# Designing a nanobody against a CRM domain protein

An arginine stands near the end of one helix in the target, a CRM domain-containing protein from Zetaproteobacteria. The site runs along that helix and into neighboring loops, and the binder is a nanobody. All structures and binding changes here come from computation, not measurement.

Target sequence: MALSSKERKELKARAHHLKPVIRIGQKGITENLVLETEQALDTHELIKVHIAGENGSECKASGLELARQSHAEVVDHIGKTTILYRKQQTQS

Starting nanobody: EVQLVESGGGVVQPGGSLRLSCAASGSTFSDYIIAWYRQAPGKQRELVALIFSDGGIYSADSVKGRFTISRVNAKDTVYLQMNSLRPEDTALYYCYMFAYLSGGYSQYWGQGTLVTVSS

Folding the sequences together gives this model.
């Protein structure tokens, strides 16, 4: 389900001061990285991902794929940073 | 060996249409994420559209509503339908295919096909 323009703007504002908690390294998106990303989303709902890549043009594609594997929405992509959002699941 | 071959580029007037094709050989096409990138003279390469292995798509805001990416896995081919073309769409268009698998990261680039939009 895609975020509305209003929701996206609100999430961008919240994300402005976040520090990256997930990093896509040179080995790409491993199974362990996906698990780590899902745990971070469970804890924070809104996270910043730093993408280390040799080619800046690849960074957006990598962010989109991590979002897909982590069942998250992409809020924004700025430089080598992708902002992911996944609403916290109900625990009851 | 994996090779990507783009085709369909050319010269077209503003408002015109082109369909780009990207054919893959030497690999299982269905497991890959496939994207079209473009690079205009003096500018950095940018992502235009992307199709995931499950068929979901992404399009950059600059081309949303005008460009449509699609794939036909039986032909190992991805298409980019470009409508309502503008001079700003003039660029070398690249096919890019990648996958993150447990055995590692794989990525492949085509050589590009030139699209020129001018009156």
């Amino acid at each position: 389900m895609a975020l509305s323009s209003k929701e996206r703007k609100e999430l961008k504002a919240r994300a402005h001061h976040l520090k990256p908690v997930i990093r896509i390294g040179q080995k790409g998106i491993t199974e362990n990285l996906v698990l780590e990303t899902e745990q971070a989303l469970d804890t924070h709902e809104l996270i910043k991902v730093h993408i280390a890549g040799e080619n800046g043009s690849e960074c957006k594609a990598s962010g989109l794929e991590l979002a897909r594997q982590s069942h998250a929405e992409v809020v924004d992509h700025i430089g080598k940073t992708t902002i992911l959002y996944r609403k916290q699941q109900t625990q009851s | 060996e994996v090779q990507l071959v783009e085709s369909g580029g050319g010269v077209v007037q503003p408002g015109g249409s082109l369909r780009l094709s990207c054919a893959a050989s030497g690999s299982t096409f269905s497991d890959y994420i496939i994207a079209w990138y473009r690079q205009a003279p003096g500018k950095q390469r940018e992502l235009v559209a992307l199709i995931f292995s499950d068929g979901g798509i992404y399009s950059a805001d600059s081309v949303k509503g005008r460009f449509t990416i699609s794939r036909v896995n039986a032909k190992d081919t991805v298409y980019l339908q470009m409508n309502s073309l503008r001079p700003e769409d003039t660029a070398l268009y690249y096919c890019y295919m990648f996958a993150y698998l447990s055995g590692g990261y794989s990525q492949y680039w085509g050589q590009g096909t030139l699209v020129t939009v001018s009156s």

Residues are numbered sequentially along each chain, not by an antibody scheme. Every mutation is in the binder and is made on the best design so far.

## Design 1: Y58D

Would ordering Y58D give you a better binder?

Prediction: No, a worse one. In CDR2, Tyr58 hydrogen-bonds to the target's Lys60 and rests against Lys60 and Leu64. The variant has no reliable pose. Aspartate could complement lysine's charge, but probably cannot replace the ring's packing surface.

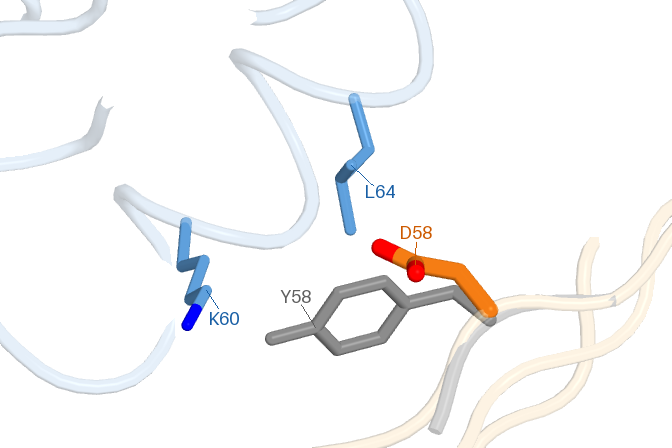
Y58D near Lys60 and Leu64, with the old side chain gray, the new one orange and target residues blue. These views use one predicted model apiece and draw its polar contacts as dashes; the discussion ignores those that don't recur across predictions.

## Design 2: S102R/Q107G

How would binding shift with S102R/Q107G?

Prediction: It would likely weaken. In CDR3, Ser102 has no lasting target contact and Gln107 only grazes the target's Glu58. Such sparse contacts do not explain the loss, and the variant's placement is uncertain.

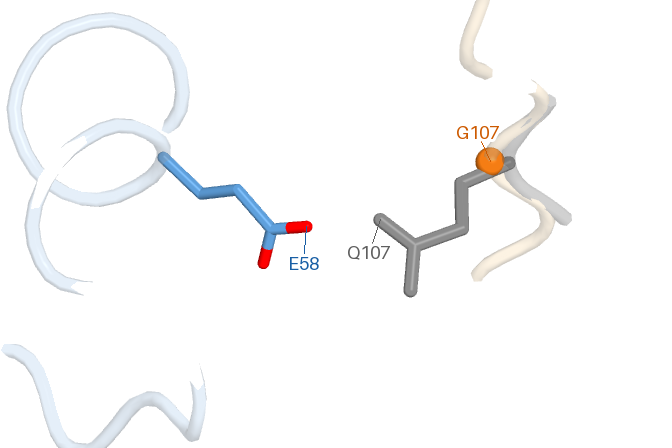
Q107G beside the target's Glu58.

## Design 3: L50F

Would the L50F variant bind more weakly than the best design so far, or more strongly?

Prediction: Much more weakly. Leu50 in CDR2 lies against the target's Ala61. Alanine's small side chain lets the binder approach the helix closely, so a rigid ring may crowd the fit, though no dependable pose confirms this.

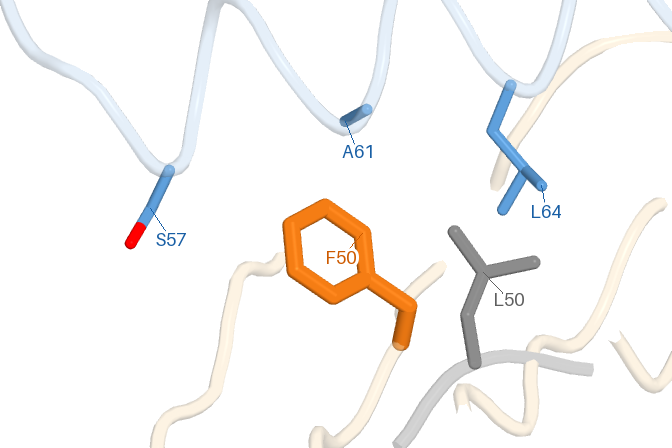
L50F with the target's Ser57, Ala61 and Leu64.

## Design 4: Y100I/Q107Y

Does Y100I/Q107Y improve binding?

Prediction: No, it binds worse. Tyr100 in CDR3 packs against the target's Gly28 and Ile29 and hydrogen-bonds to Ser62. Isoleucine lacks both its ring and its hydroxyl. With no trustworthy pose, and Gln107 also replaced near the target's Glu58, neither mutation can be singled out.

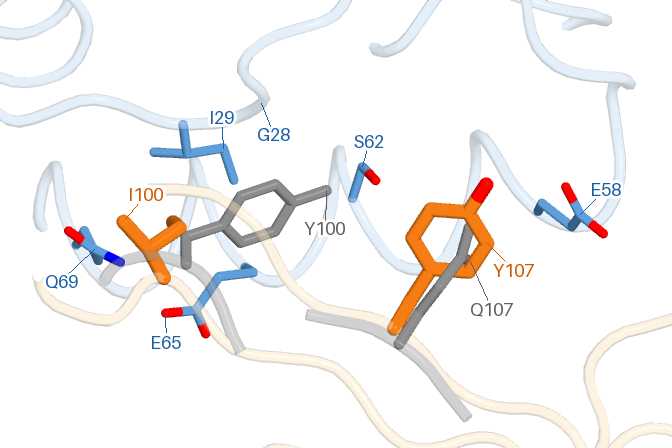
Y100I/Q107Y with target residues including Gly28, Ile29, Glu58 and Ser62.

## Design 5: D54A

Is D54A likely to hurt the interaction?

Prediction: Yes, severely. Asp54 in CDR2 forms a salt bridge with the target's Arg68, the arginine near the helix end. Alanine cannot make that charge pair, which probably explains why the variant finds no convincing pose.

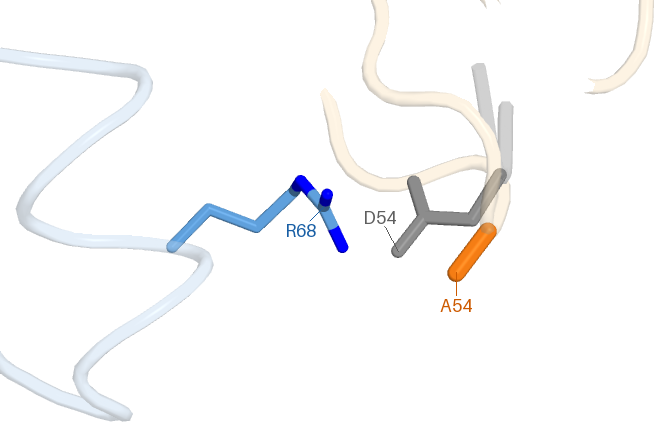
D54A beside the target's Arg68.

## Design 6: F52L/Y100H

Would you keep F52L/Y100H or drop it?

Prediction: Drop it; binding suffers greatly. Phe52 in CDR2 spans the target's Leu64, Glu65 and Arg68, while Tyr100 reaches Gly28, Ile29 and Ser62. Both replacements are smaller, so packing could be lost at either place. The resulting pose is too uncertain to say.

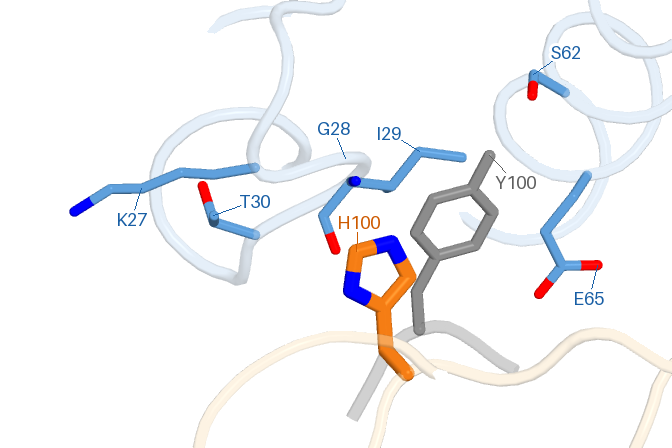
Y100H with target residues including Gly28, Ile29 and Ser62.

## Design 7: Y58F/Y96F

Would ordering Y58F/Y96F get you a better binder?

Prediction: No, a worse one, without a reliable pose. Both rings lose their hydroxyls. Tyr58 can hydrogen-bond to the target's Lys60 where phenylalanine cannot, and Tyr96 in CDR3 lies against the target's polar Glu58. Either change could be responsible.

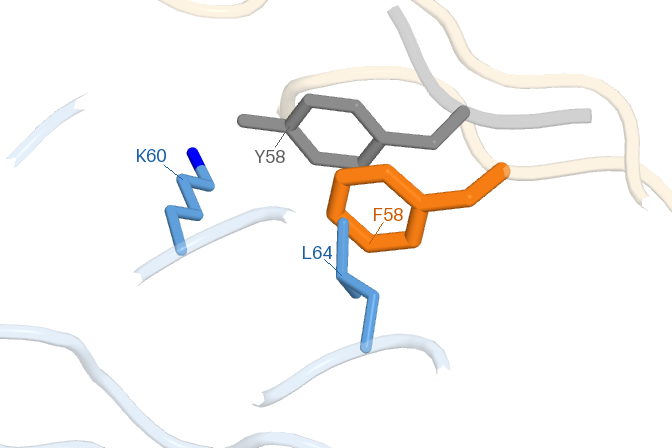
Y58F near the target's Lys60 and Leu64.

## Design 8: Y58R/Y96D

What would Y58R/Y96D do to binding?

Prediction: It would likely weaken sharply. The tyrosines that pack against the target's Lys60 and Glu58 each give way to a charge matching that neighbor's. Repulsion and lost packing are both plausible, but no clear pose emerges.

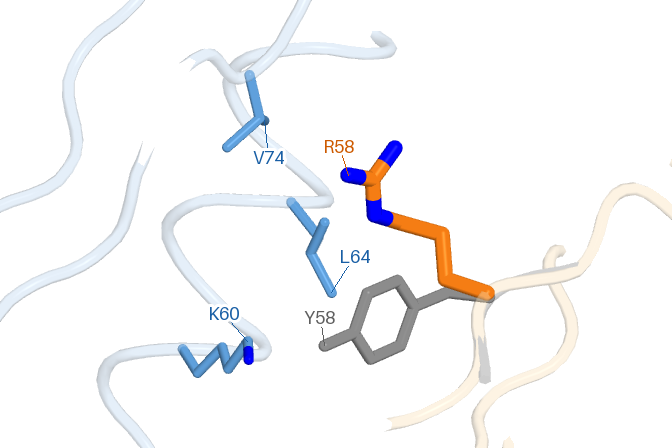
Y58R with the target's Lys60, Leu64 and Val74.

## Design 9: Y58W

Would the Y58W variant bind more weakly or more strongly?

Prediction: More strongly, most likely. Trp58 gives up the hydrogen bond to the target's Lys60 but still packs against Lys60 and Leu64. Its broader ring probably covers their hydrocarbon portions well enough to outweigh that loss. Y58W is carried forward.

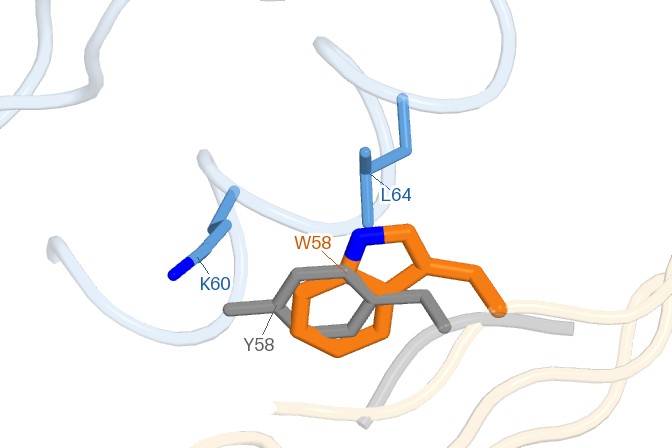
Y58W beside the target's Lys60 and Leu64.

## Design 10: Q107K

Does Q107K make the nanobody bind better?

Prediction: Yes, binding goes up. Where glutamine only brushed the target's Glu58, Lys107 packs against it and forms a salt bridge, suggesting that a long, positive side chain suits this spot. The binder's Tyr100 also gains contact with the target's Glu65. Q107K joins Y58W.

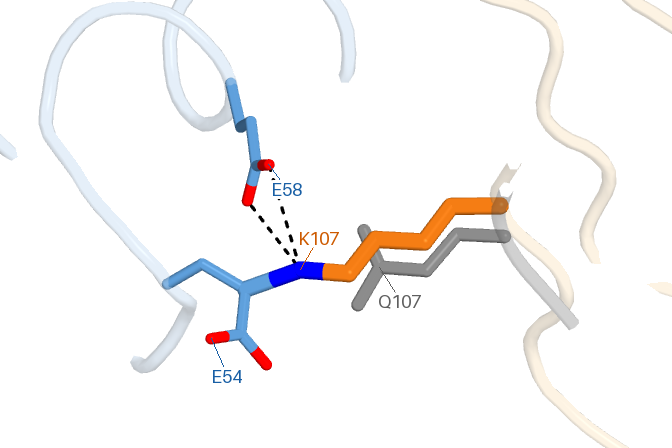
Q107K with the target's Glu54 and Glu58.

## Design 11: F52L

Is F52L on its own likely to harm the interaction?

Prediction: Yes, badly, and the pose becomes unreliable. Leucine is still hydrophobic, but probably lacks the reach and flat face that let Phe52 cover the target's Leu64, Glu65 and Arg68. This mutation may also account for much of the loss in design 6.

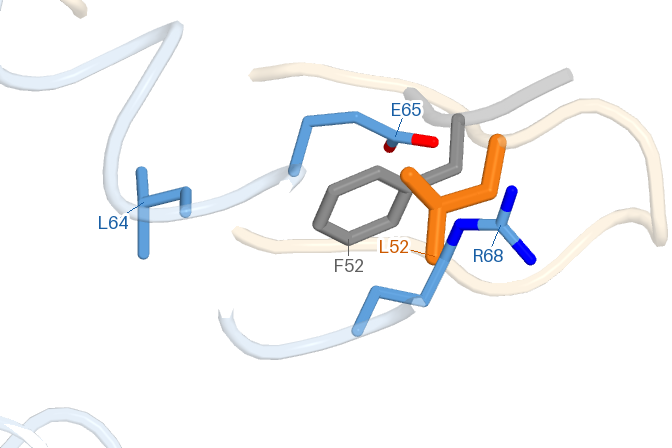
F52L with the target's Leu64, Glu65 and Arg68.

## Design 12: F98L/Y105R

Would you keep or drop F98L/Y105R?

Prediction: Keep it; binding improves. In CDR3, Tyr105 only skims the target's Gln26 and Ser62. Arg105 instead forms a salt bridge with the target's Glu54, hydrogen-bonds to the backbone of Gly25 and Ala52, pairs backbone to backbone with Gln26, and packs against Gln26, Gly28 and Glu54. Leu98 loses phenylalanine's packing on the target's Ala61 and only brushes Glu54 and Ser62.

Elsewhere, the binder's Ser53 and Lys107 gain hydrogen bonds to the target's Glu65 and Gly53 backbone, respectively, while Tyr100 lets go of Ser62 and Glu65. This comparison cannot divide the credit, and both mutations are carried forward.

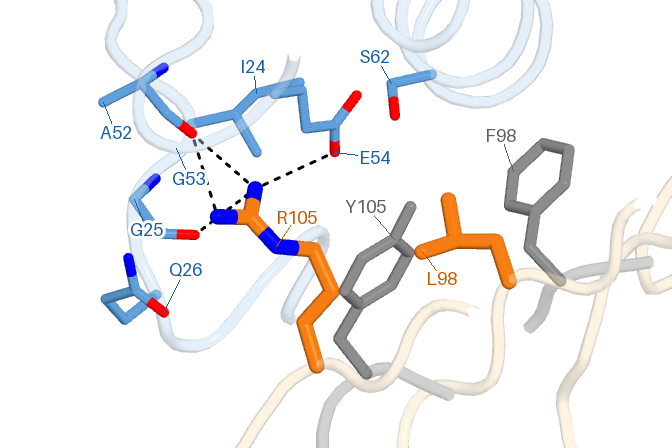
F98L/Y105R with target residues including Gly25, Gln26, Ala52 and Glu54.

## Design 13: R105Y

Would ordering R105Y give you a better binder?

Prediction: No, a far worse one. Tyr105 retains only the packing against the target's Gly28, and the hydrogen bonds gained by the binder's Ser53 and Lys107 disappear. Because Leu98 stays, this reversal isolates Arg105, whose charge and hydrogen-bond donors appear well matched to the target's loops.

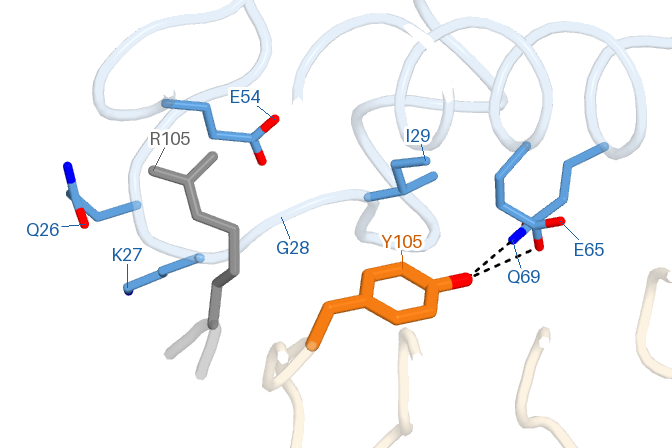
R105Y with target residues including Gln26, Gly28 and Glu54.

## Design 14: D54I

How would binding shift with D54I?

Prediction: It would likely weaken greatly. Asp54 now packs against the target's Arg68 as well as pairing with its charge. Isoleucine offers only packing, and no dependable pose results. As with alanine, the missing charge is the probable cause.

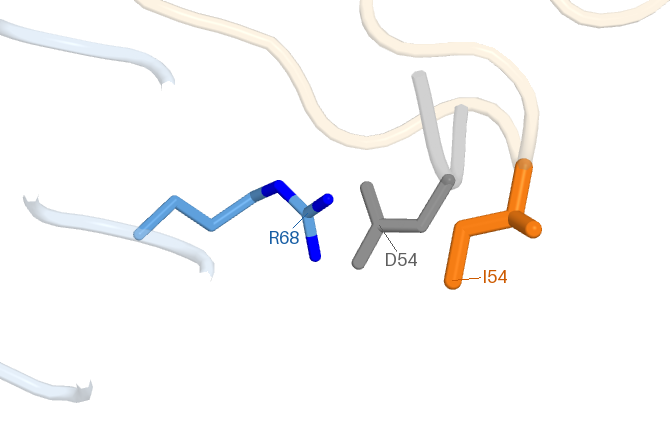
D54I beside the target's Arg68.

## Design 15: I33V

Would the I33V variant bind more weakly or more strongly?

Prediction: Probably neither; it is roughly equal. Ile33 in CDR1 touches the target's Ala61 and Glu65, while the shorter valine reaches only Glu65. New packing by the binder's Leu98 on Ser62 and Lys107 on Glu54 may compensate. Ile33 stays.

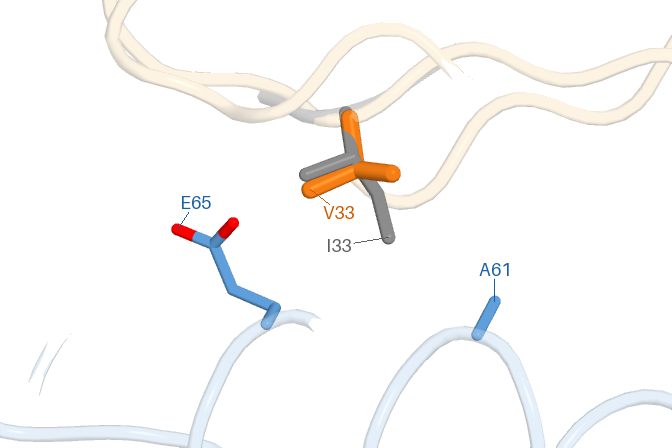
I33V with the target's Ala61 and Glu65.

## Design 16: Y100V

Does Y100V improve binding?

Prediction: No, it binds far worse. Val100 touches the target's Glu65 instead of Gly28 and Ile29. The binder's Ser53 also loses its hydrogen bonds to Glu65, and Arg105 its backbone pairing with Gln26. Tyrosine's reach to the loop may steady the wider interface, consistent with the losses in the isoleucine and histidine variants.

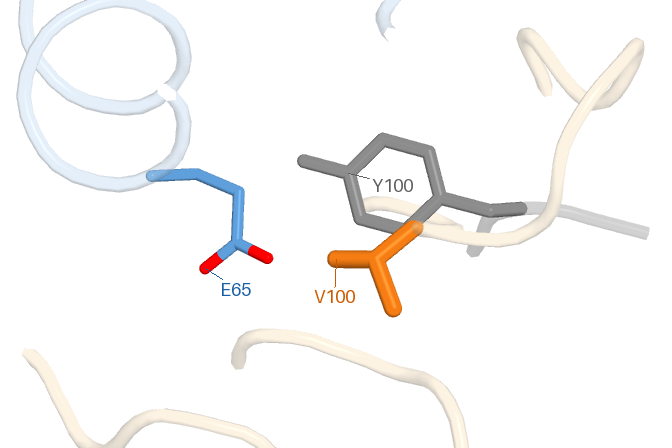
Y100V beside the target's Glu65.

## What this target wants

The best design overall is design 12, carrying Y58W/F98L/Y105R/Q107K. It is predicted to bind far better than the starting nanobody, with moderate confidence in its modelled interface.

Final nanobody: EVQLVESGGGVVQPGGSLRLSCAASGSTFSDYIIAWYRQAPGKQRELVALIFSDGGIWSADSVKGRFTISRVNAKDTVYLQMNSLRPEDTALYYCYMLAYLSGGRSKYWGQGTLVTVSS

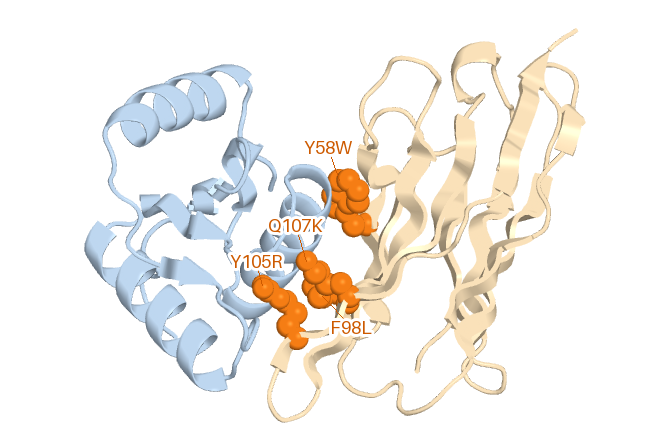
The whole final complex, with the target pale blue, the binder pale orange and side chains changed from the start as orange spheres.

The predictions favor matching charges: binder Asp54 with target Arg68, Lys107 with Glu58, and Arg105 with Glu54 and the nearby loop backbone. They also favor broad aromatic side chains: binder Phe52 and Trp58 along the target helix, and Tyr100 against the target's Gly28 and Ile29. Binder position 50 fares better with leucine than phenylalanine, position 33 tolerates valine, and Leu98 has no demonstrated benefit of its own.

The predictions argue against removing the charge at binder position 54 or 105, shrinking the aromatics at 52, 58 or 100, and adding bulk opposite the target's Ala61.